# Tuning a minibinder against a bacterial nitroreductase

The surface covered here, on a bacterial nitroreductase family protein, is made mostly of loops. It includes a cluster of arginines and lysines, a tryptophan with polar neighbours, and a short stretch running through proline, methionine, threonine and glycine. A 78-residue minibinder meets it with two helices and their connecting loop.

Target sequence: MELEDAIVKRRSVKKFDPEFHLNDAQVERLIALALLSPTAFNIQNWRFLWLSDLDLRLEFRKIAWDQAQVTDASAFILIAADLKAWDRDPERYWRAQPDFAKTVVPAMGQYYRGKERIQRDEAMRSAGIAAQTLMLAAKGMGLDSCPMTGFNCDAAGLLVKLPKDYCLTMAVAIGRALEPANARGGQLPLSEVFFKNRFP

Starting binder: MEEDLSEEEKKKLEKAAEELMEMVMGILINAAFDGGMDEDEVIKDMEAAIEELAKKYGLSAKVVEALKKKLMKELKKM

Computed backbone of the complex, before any changes:
Amino acid sequence: MELEDAIVKRRSVKKFDPEFHLNDAQVERLIALALLSPTAFNIQNWRFLWLSDLDLRLEFRKIAWDQAQVTDASAFILIAADLKAWDRDPERYWRAQPDFAKTVVPAMGQYYRGKERIQRDEAMRSAGIAAQTLMLAAKGMGLDSCPMTGFNCDAAGLLVKLPKDYCLTMAVAIGRALEPANARGGQLPLSEVFFKNRFP
Amino acid sequence: MEEDLSEEEKKKLEKAAEELMEMVMGILINAAFDGGMDEDEVIKDMEAAIEELAKKYGLSAKVVEALKKKLMKELKKM
Repeated sequence: MELEDAIVKRRSVKKFDPEFHLNDAQVERLIALALLSPTAFNIQNWRFLWLSDLDLRLEFRKIAWDQAQVTDASAFILIAADLKAWDRDPERYWRAQPDFAKTVVPAMGQYYRGKERIQRDEAMRSAGIAAQTLMLAAKGMGLDSCPMTGFNCDAAGLLVKLPKDYCLTMAVAIGRALEPANARGGQLPLSEVFFKNRFP
Repeated sequence: MEEDLSEEEKKKLEKAAEELMEMVMGILINAAFDGGMDEDEVIKDMEAAIEELAKKYGLSAKVVEALKKKLMKELKKM
């Protein structure tokens, strides 16, 4: 599938075929493609959690207000971020460019240290980029997806033993649509969302 | 109907109603990511949420009806 077609055809599918399964290699391939997403300073602060155990997915479904895609999709991926990734041996993010790391690692530390809002902004930005990459990769493989943020984050964190200094950002259900997505709600006109030089 | 509830029932209704609204927002957010929504399916999910809250808080049929009324009022505002 061509990239533009994947962008046009990707929808938030609500009803998944519970008999359609993905193997481990397919899920790992999807994650590997999502890992090619860009991140500031290459900090790769995203942490993907694949909920593969049915009992765990049933528990999460309760936390997600009984939304069927949590259990009925072939894969359910919870996306967290490590808010302190900038301070976890950051030279490793630049192993292929060790001379450049000598500049970038101190700059990264200066940018994030003591700045919780910036750390959280980066976590949400990078997770959103990775989630869209994941959903487009799924579409390119002939799959369907559903992004989710409507769940009890505190309960979800307890359920999955979210580490200290991680935050939950969103989830993505991946599988085969049982029904097409509902019609789009509509797109704002380009003039409302795209401007040249300055805002009006 | 709410004026007929005991003080204990009113407290249970208040707690359940607050939790229901959080659940309803989560359901609506997920249903509307691309703007597409199956209203009948969303209502079914909301009814299941009310049943879960009824079990959690031990709600009487009177309190469940009061909770359903609150939900239907909020849905009509949409």

Every structure and effect below comes from computed predictions, with nothing measured.

At the start, the binder's first helix lays Met23 and Ile27 against target Trp65, while its Asn30 hydrogen-bonds to target Gln67 and the backbone of Thr149 and Gly150. In the binder's loop, Phe33 covers target Pro147, Met148 and Thr149, and Asp34 engages target Arg10, Arg11 and Ser12. From the second helix, Glu41 pairs with target Lys15. Each mutant is built on, and compared with, the best design so far, called the template.

1. What does F33E do in the binder's loop? It is predicted to be deleterious. Phenylalanine rests against target Pro147, Met148 and Thr149, whereas the glutamate mutant cannot be placed reliably. A charged group probably makes a poor substitute for a ring on this largely nonpolar patch.

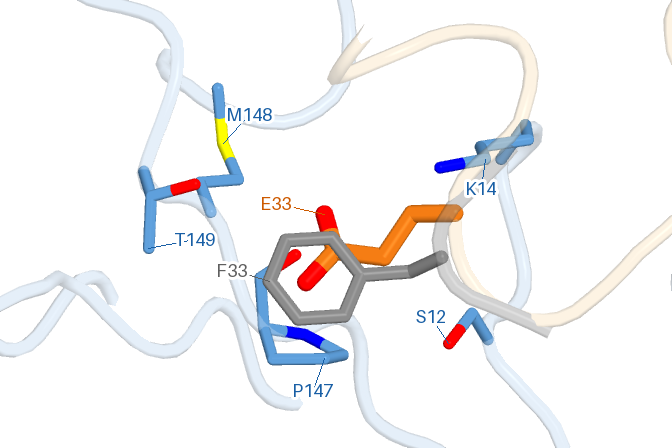
F33E is shown with the old side chain in gray, the new one in orange, and target residues, including Pro147, Met148 and Thr149, in blue. In every panel, a dashed line is a polar contact in that particular model; the discussion ignores those that don't recur across predictions.

2. How does A31T fare in the first helix? It is predicted to be neutral and is not kept. Alanine only grazes target Lys14, while threonine hydrogen-bonds to it, and binder Ile27 now reaches target Gln67. However, binder Glu41 loses its salt bridge to target Lys15, so gains and losses may cancel.

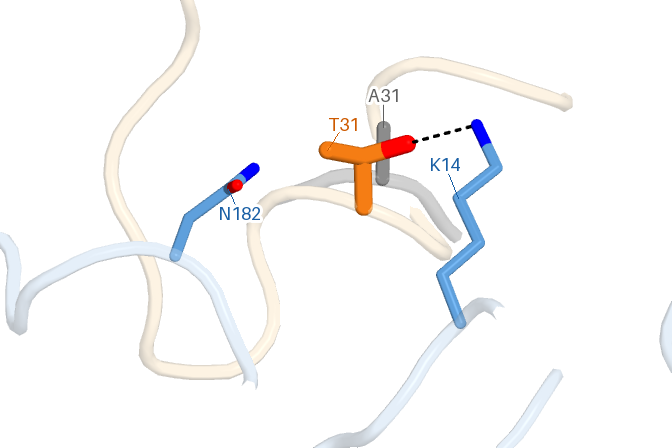
A31T is shown with target Lys14 and Asn182.

3. What about A48R, in the second helix? The calculation shows no real preference, so the template stands. Arginine turns a glancing contact with target Asp66 into a salt bridge. Such pairs often return little more than the cost of shedding water, which may apply here.

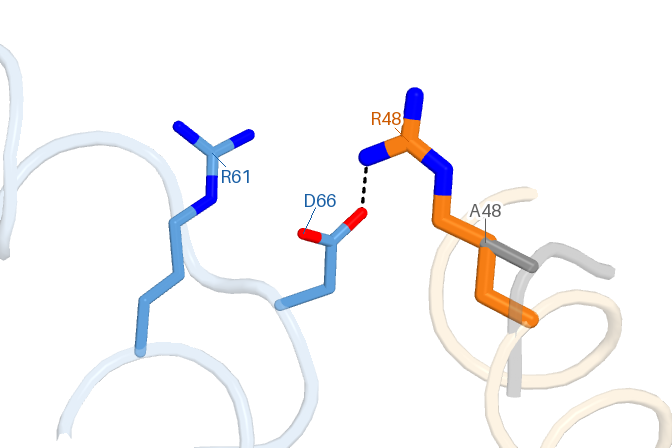
A48R appears with target Arg61 and Asp66.

4. What happens with A31S/D34W/G35R? The calculation disfavors this mutant and finds no dependable placement for it. It gives up binder Asp34, with its salt bridges to target Arg10 and Arg11 and hydrogen bonds to Ser12, and brings an arginine to an already positive area. Either could hurt, but the three changes cannot be separated.

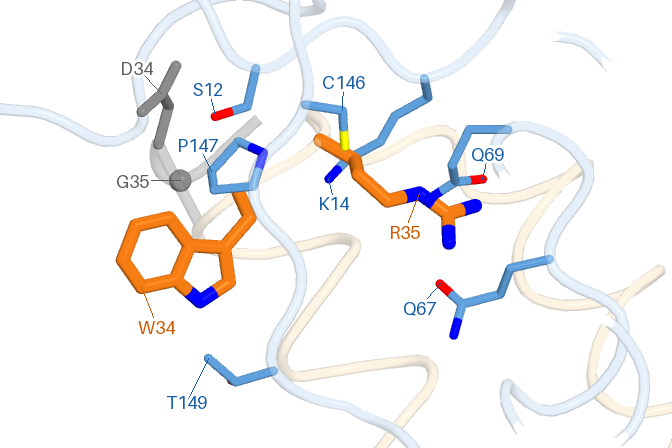
D34W and G35R are overlaid on the earlier design's pose, near target Ser12, Lys14 and Pro147.

5. Does D45H matter in the second helix? It is predicted to be beneficial, and becomes the template. Aspartate hardly reaches target Gln67, whereas histidine hydrogen-bonds to the backbone of target Trp65. Removing a negative charge near target Asp66 may also help. The gain comes even though binder Glu41 loses its salt bridge to target Lys15.

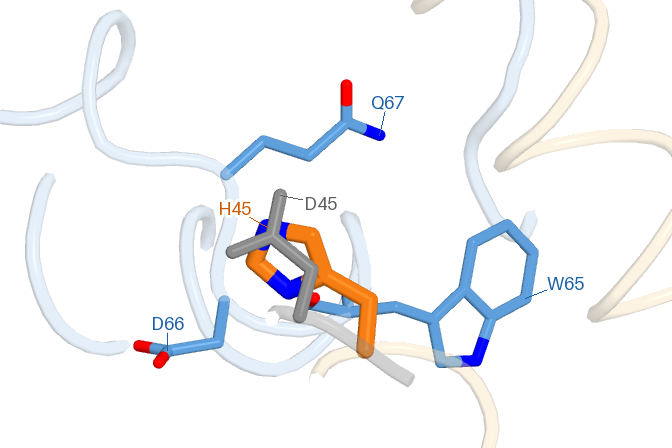
D45H is shown beside target Trp65, Asp66 and Gln67.

6. Where does E22D/F33W/H45Q lead? The set is computed to be neutral and is left behind. Binder Trp33 adds target Met148 to the ring's contacts, and Gln45 trades the bond to target Trp65 for one to Gln67. Meanwhile, binder position 22 loses its faint contact with Trp65, and binder Asn30 loses its bonds to target Gln67 and Gly150, possibly offsetting any gain.

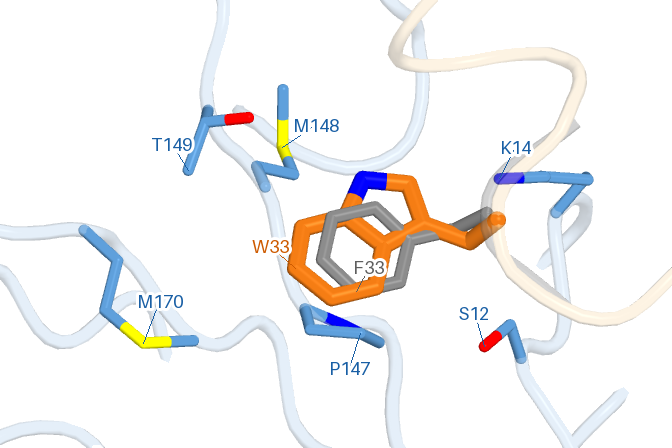
F33W appears with target Pro147, Met148, Thr149 and Met170.

7. And F33Y on its own? Predicted binding is about the same, so phenylalanine stays. Tyrosine holds the contact with target Pro147 but drops the one with Thr149. The site seems to tolerate different aromatic rings.

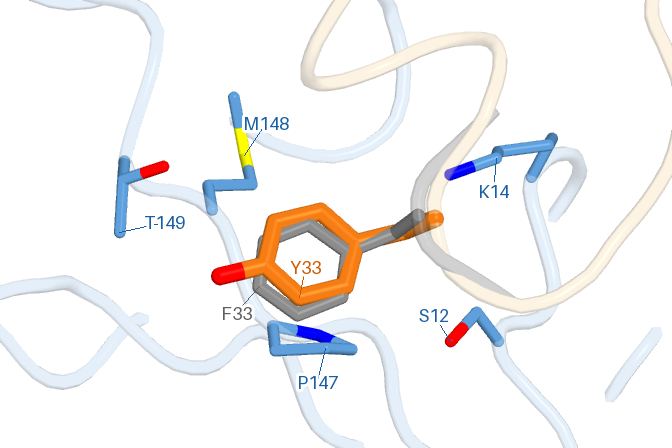
F33Y is shown near target Pro147, Met148 and Thr149.

8. What comes of I29Q/F33W/M37E? It is predicted to boost binding, and all three changes carry forward. Binder Gln29 hydrogen-bonds to target Thr149, which isoleucine only brushes, and Trp33 keeps the ring's contacts. Binder Glu37 lies against target Lys14, a suitable charge partner, where methionine merely skims target Asn182. Binder Asp34 also gains a backbone bond to target Gly185, though Asn30 lets go of target Gly150. No single change can claim the credit.

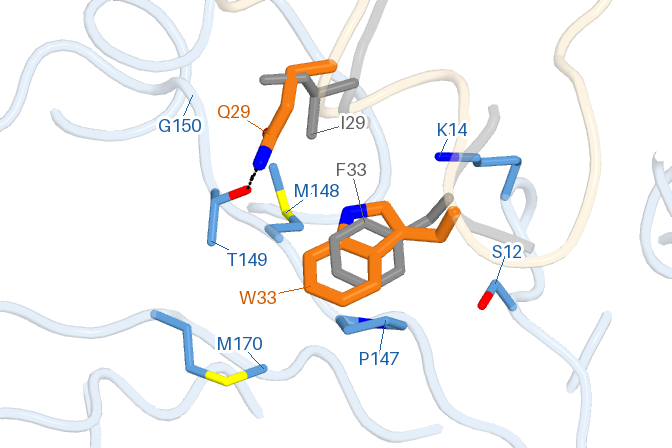
F33W and I29Q appear with target Pro147, Met148, Thr149 and Gly150.

9. How does the second helix respond to E52F? The change is computed to be favorable and joins the template. Glutamate has no lasting contact with the target, while phenylalanine reaches target Trp65. Covering more of that large ring is a plausible source of the gain.

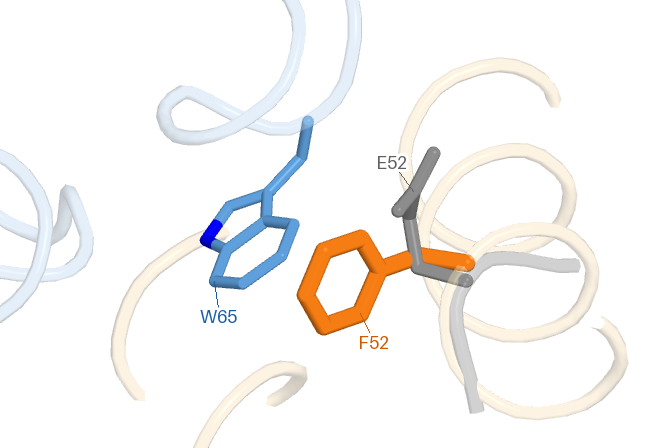
E52F is shown with target Trp65.

10. What is the effect of D34S/E37A/E41K/H45S? It is predicted to be strongly deleterious, leaving the binder's position uncertain. In the template, Asp34 pairs with target Arg10, Arg11 and Arg184, Glu37 meets target Lys14, Glu41 lies near target Lys15, and His45 bonds to target Trp65. Stripping acids from a face that meets so much positive charge probably contributes.

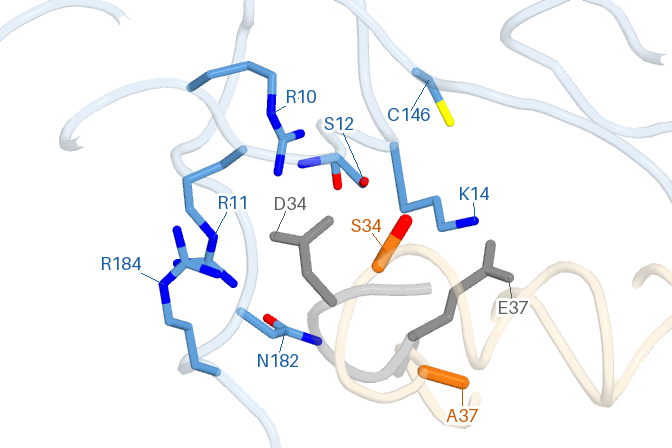
D34S and E37A are laid onto the earlier design's pose, with target Arg10, Arg11, Lys14 and Arg184.

11. What does N30F do in the first helix? It is predicted to diminish binding sharply. Phenylalanine touches target Gln67 and Met148 but cannot make asparagine's hydrogen bonds to Gln67 and the Thr149 backbone. Binder Asp34 also loses its backbone bond to target Gly185. This spot appears to need a compact polar side chain.

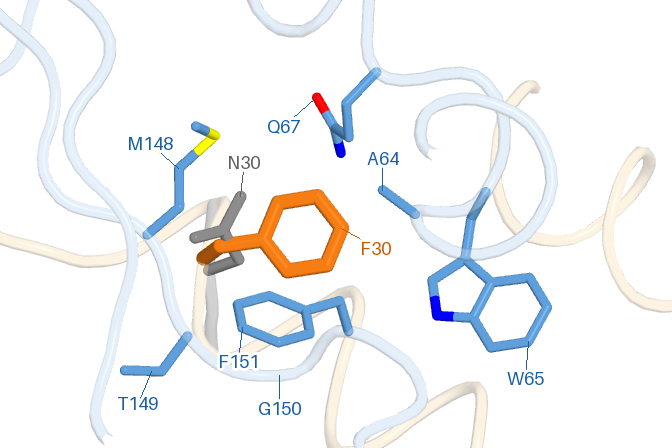
N30F is shown among target Gln67, Met148, Thr149 and Gly150.

12. How does G35I/D38R/A49K turn out? The calculation strongly disfavors it and yields no trustworthy arrangement. In the template, Gly35 sits close to target Arg11 and Arg184, Asp38 hydrogen-bonds to target Asn182, and Ala49 touches target Trp65. Crowding and added positive charge are both plausible causes.

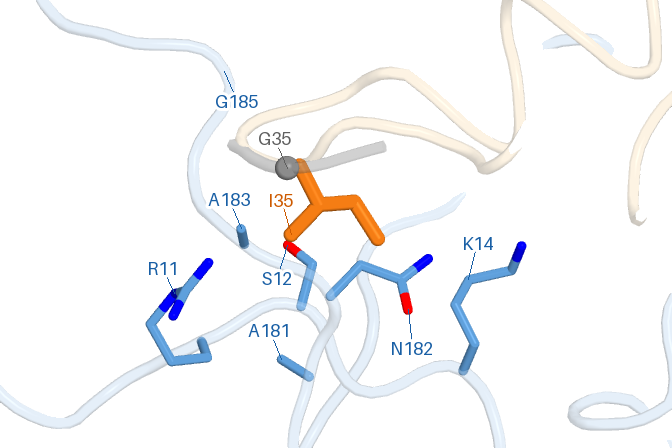
G35I appears with target Arg11, Asn182, Ala183 and Gly185.

13. Does S60N make a difference? It is predicted to be neutral, and serine stays. Neither side chain at this binder loop position makes steady contact with the target, which fits the result.

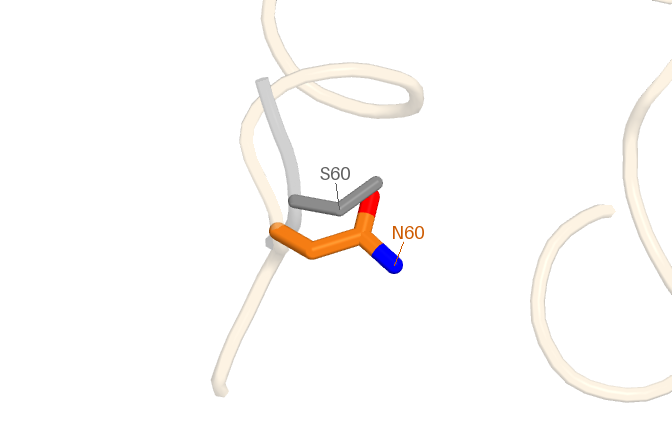
S60N is shown with no target residue close enough to draw.

14. What follows from I27K/D34W/E41Q/F52W? The combination is computed to be highly unfavorable, with no reliable bound structure. It alters binder Ile27 and Phe52, both against target Trp65, and removes the acids at 34 and 41. Every mutant lacking Asp34 has fared badly, which suggests it matters, although it never changes alone.

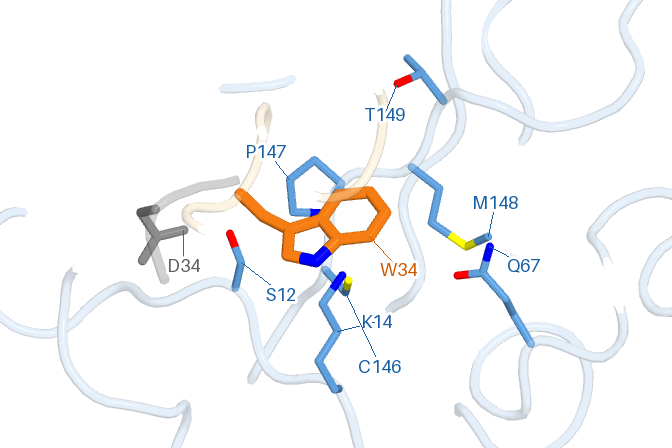
D34W is overlaid on the earlier design's pose, near target Ser12, Lys14 and Pro147.

15. What about M23D, in the first helix? The calculation favors it, and it becomes the template. Like methionine, aspartate lies against target Trp65, but it adds a hydrogen bond, presumably to the ring NH. That may outweigh the contacts lost between binder Phe52 and Trp65 and between binder Asn30 and target Gln67.

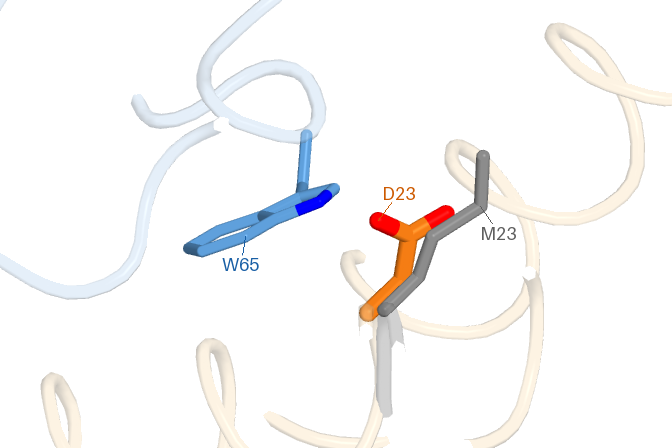
M23D is shown beside target Trp65.

16. How does D23A/N30D/W33A/I43M compare? It is predicted to diminish binding and is dropped. Binder Asp30 gains hydrogen bonds to target Gln67 and Gly150, but Ala23 cannot bond to target Trp65, and Ala33 abandons target Pro147, Met148 and Thr149. Binder position 43 makes no lasting contact either way. Losing the ring is a likely cost, as are the contacts that binder Glu37 and Asp38 give up.

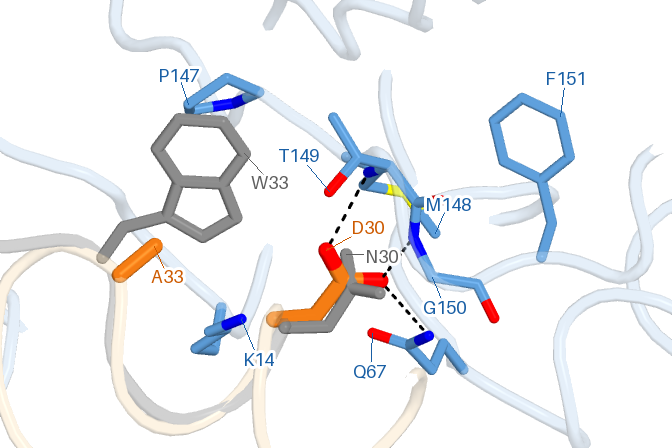
N30D and W33A appear with target Gln67, Pro147, Met148 and Thr149.

17. What does G26L/N30D/I50V/F52Q bring? It is predicted to be beneficial, and the set is kept. Binder Leu26 settles against target Trp65 and Gly150, which glycine scarcely reaches. Binder Asp30 again adds bonds to target Gln67 and the Gly150 backbone, and Gln52 bonds to the backbone of target Lys62, which phenylalanine only grazes. Binder Val50 stays off the interface, and Asp23 loses its hydrogen bond to Trp65. Closer packing and new polar contacts may share the credit.

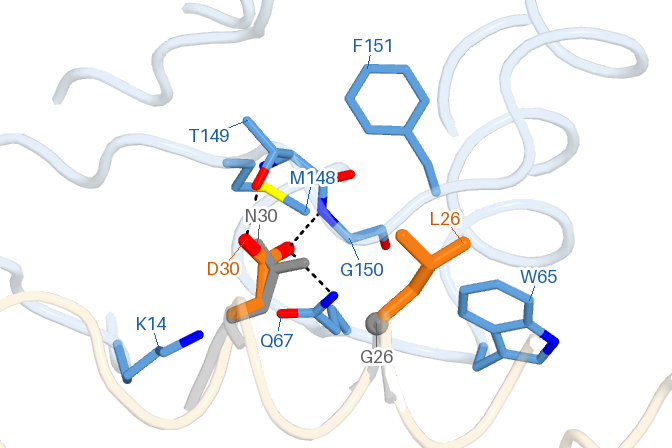
N30D and G26L are shown with target Trp65, Gln67, Thr149 and Gly150.

This last mutant is the best design overall, and the calculation favors it far above the start, with a confidently modelled interface. It carries M23D/G26L/I29Q/N30D/F33W/M37E/D45H/I50V/E52Q.

Final binder: MEEDLSEEEKKKLEKAAEELMEDVMLILQDAAWDGGEDEDEVIKHMEAAVEQLAKKYGLSAKVVEALKKKLMKELKKM

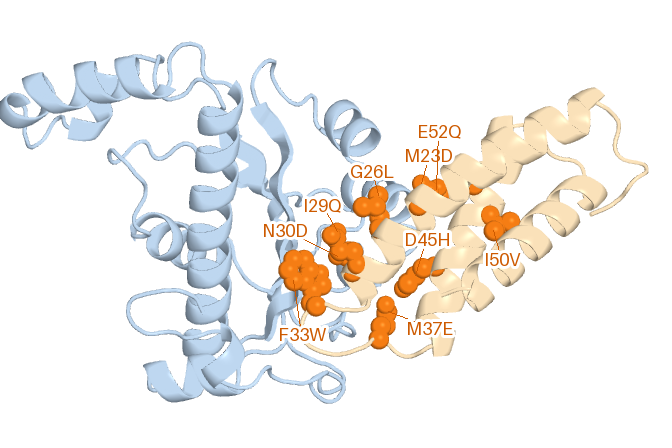
The final complex is shown with the target in pale blue, the binder in pale orange, and side chains that differ from the start as orange spheres.

So what does this target want? The predictions favor an acidic binder loop facing its basic cluster: Asp34 against target Arg10, Arg11, Ser12 and Arg184, Glu37 by target Lys14, and Asp38 by target Asn182. They also favor an aromatic ring at binder position 33, over target Pro147, and a compact hydrogen-bonding residue, asparagine or aspartate, at 30, between target Gln67 and Thr149.

Around target Trp65, the favored design combines nonpolar contacts from binder Leu26, Ile27, Ala48 and Ala49 with Asp23 and His45, each of these last two predicted to help as a single change. Binder Gln29 and Gln52 add hydrogen bonds, though both arrive with other changes. The predictions argue against a bulky ring at 30, against losing the ring at 33, and against combinations that replace the loop's acids or crowd it with large or positive side chains.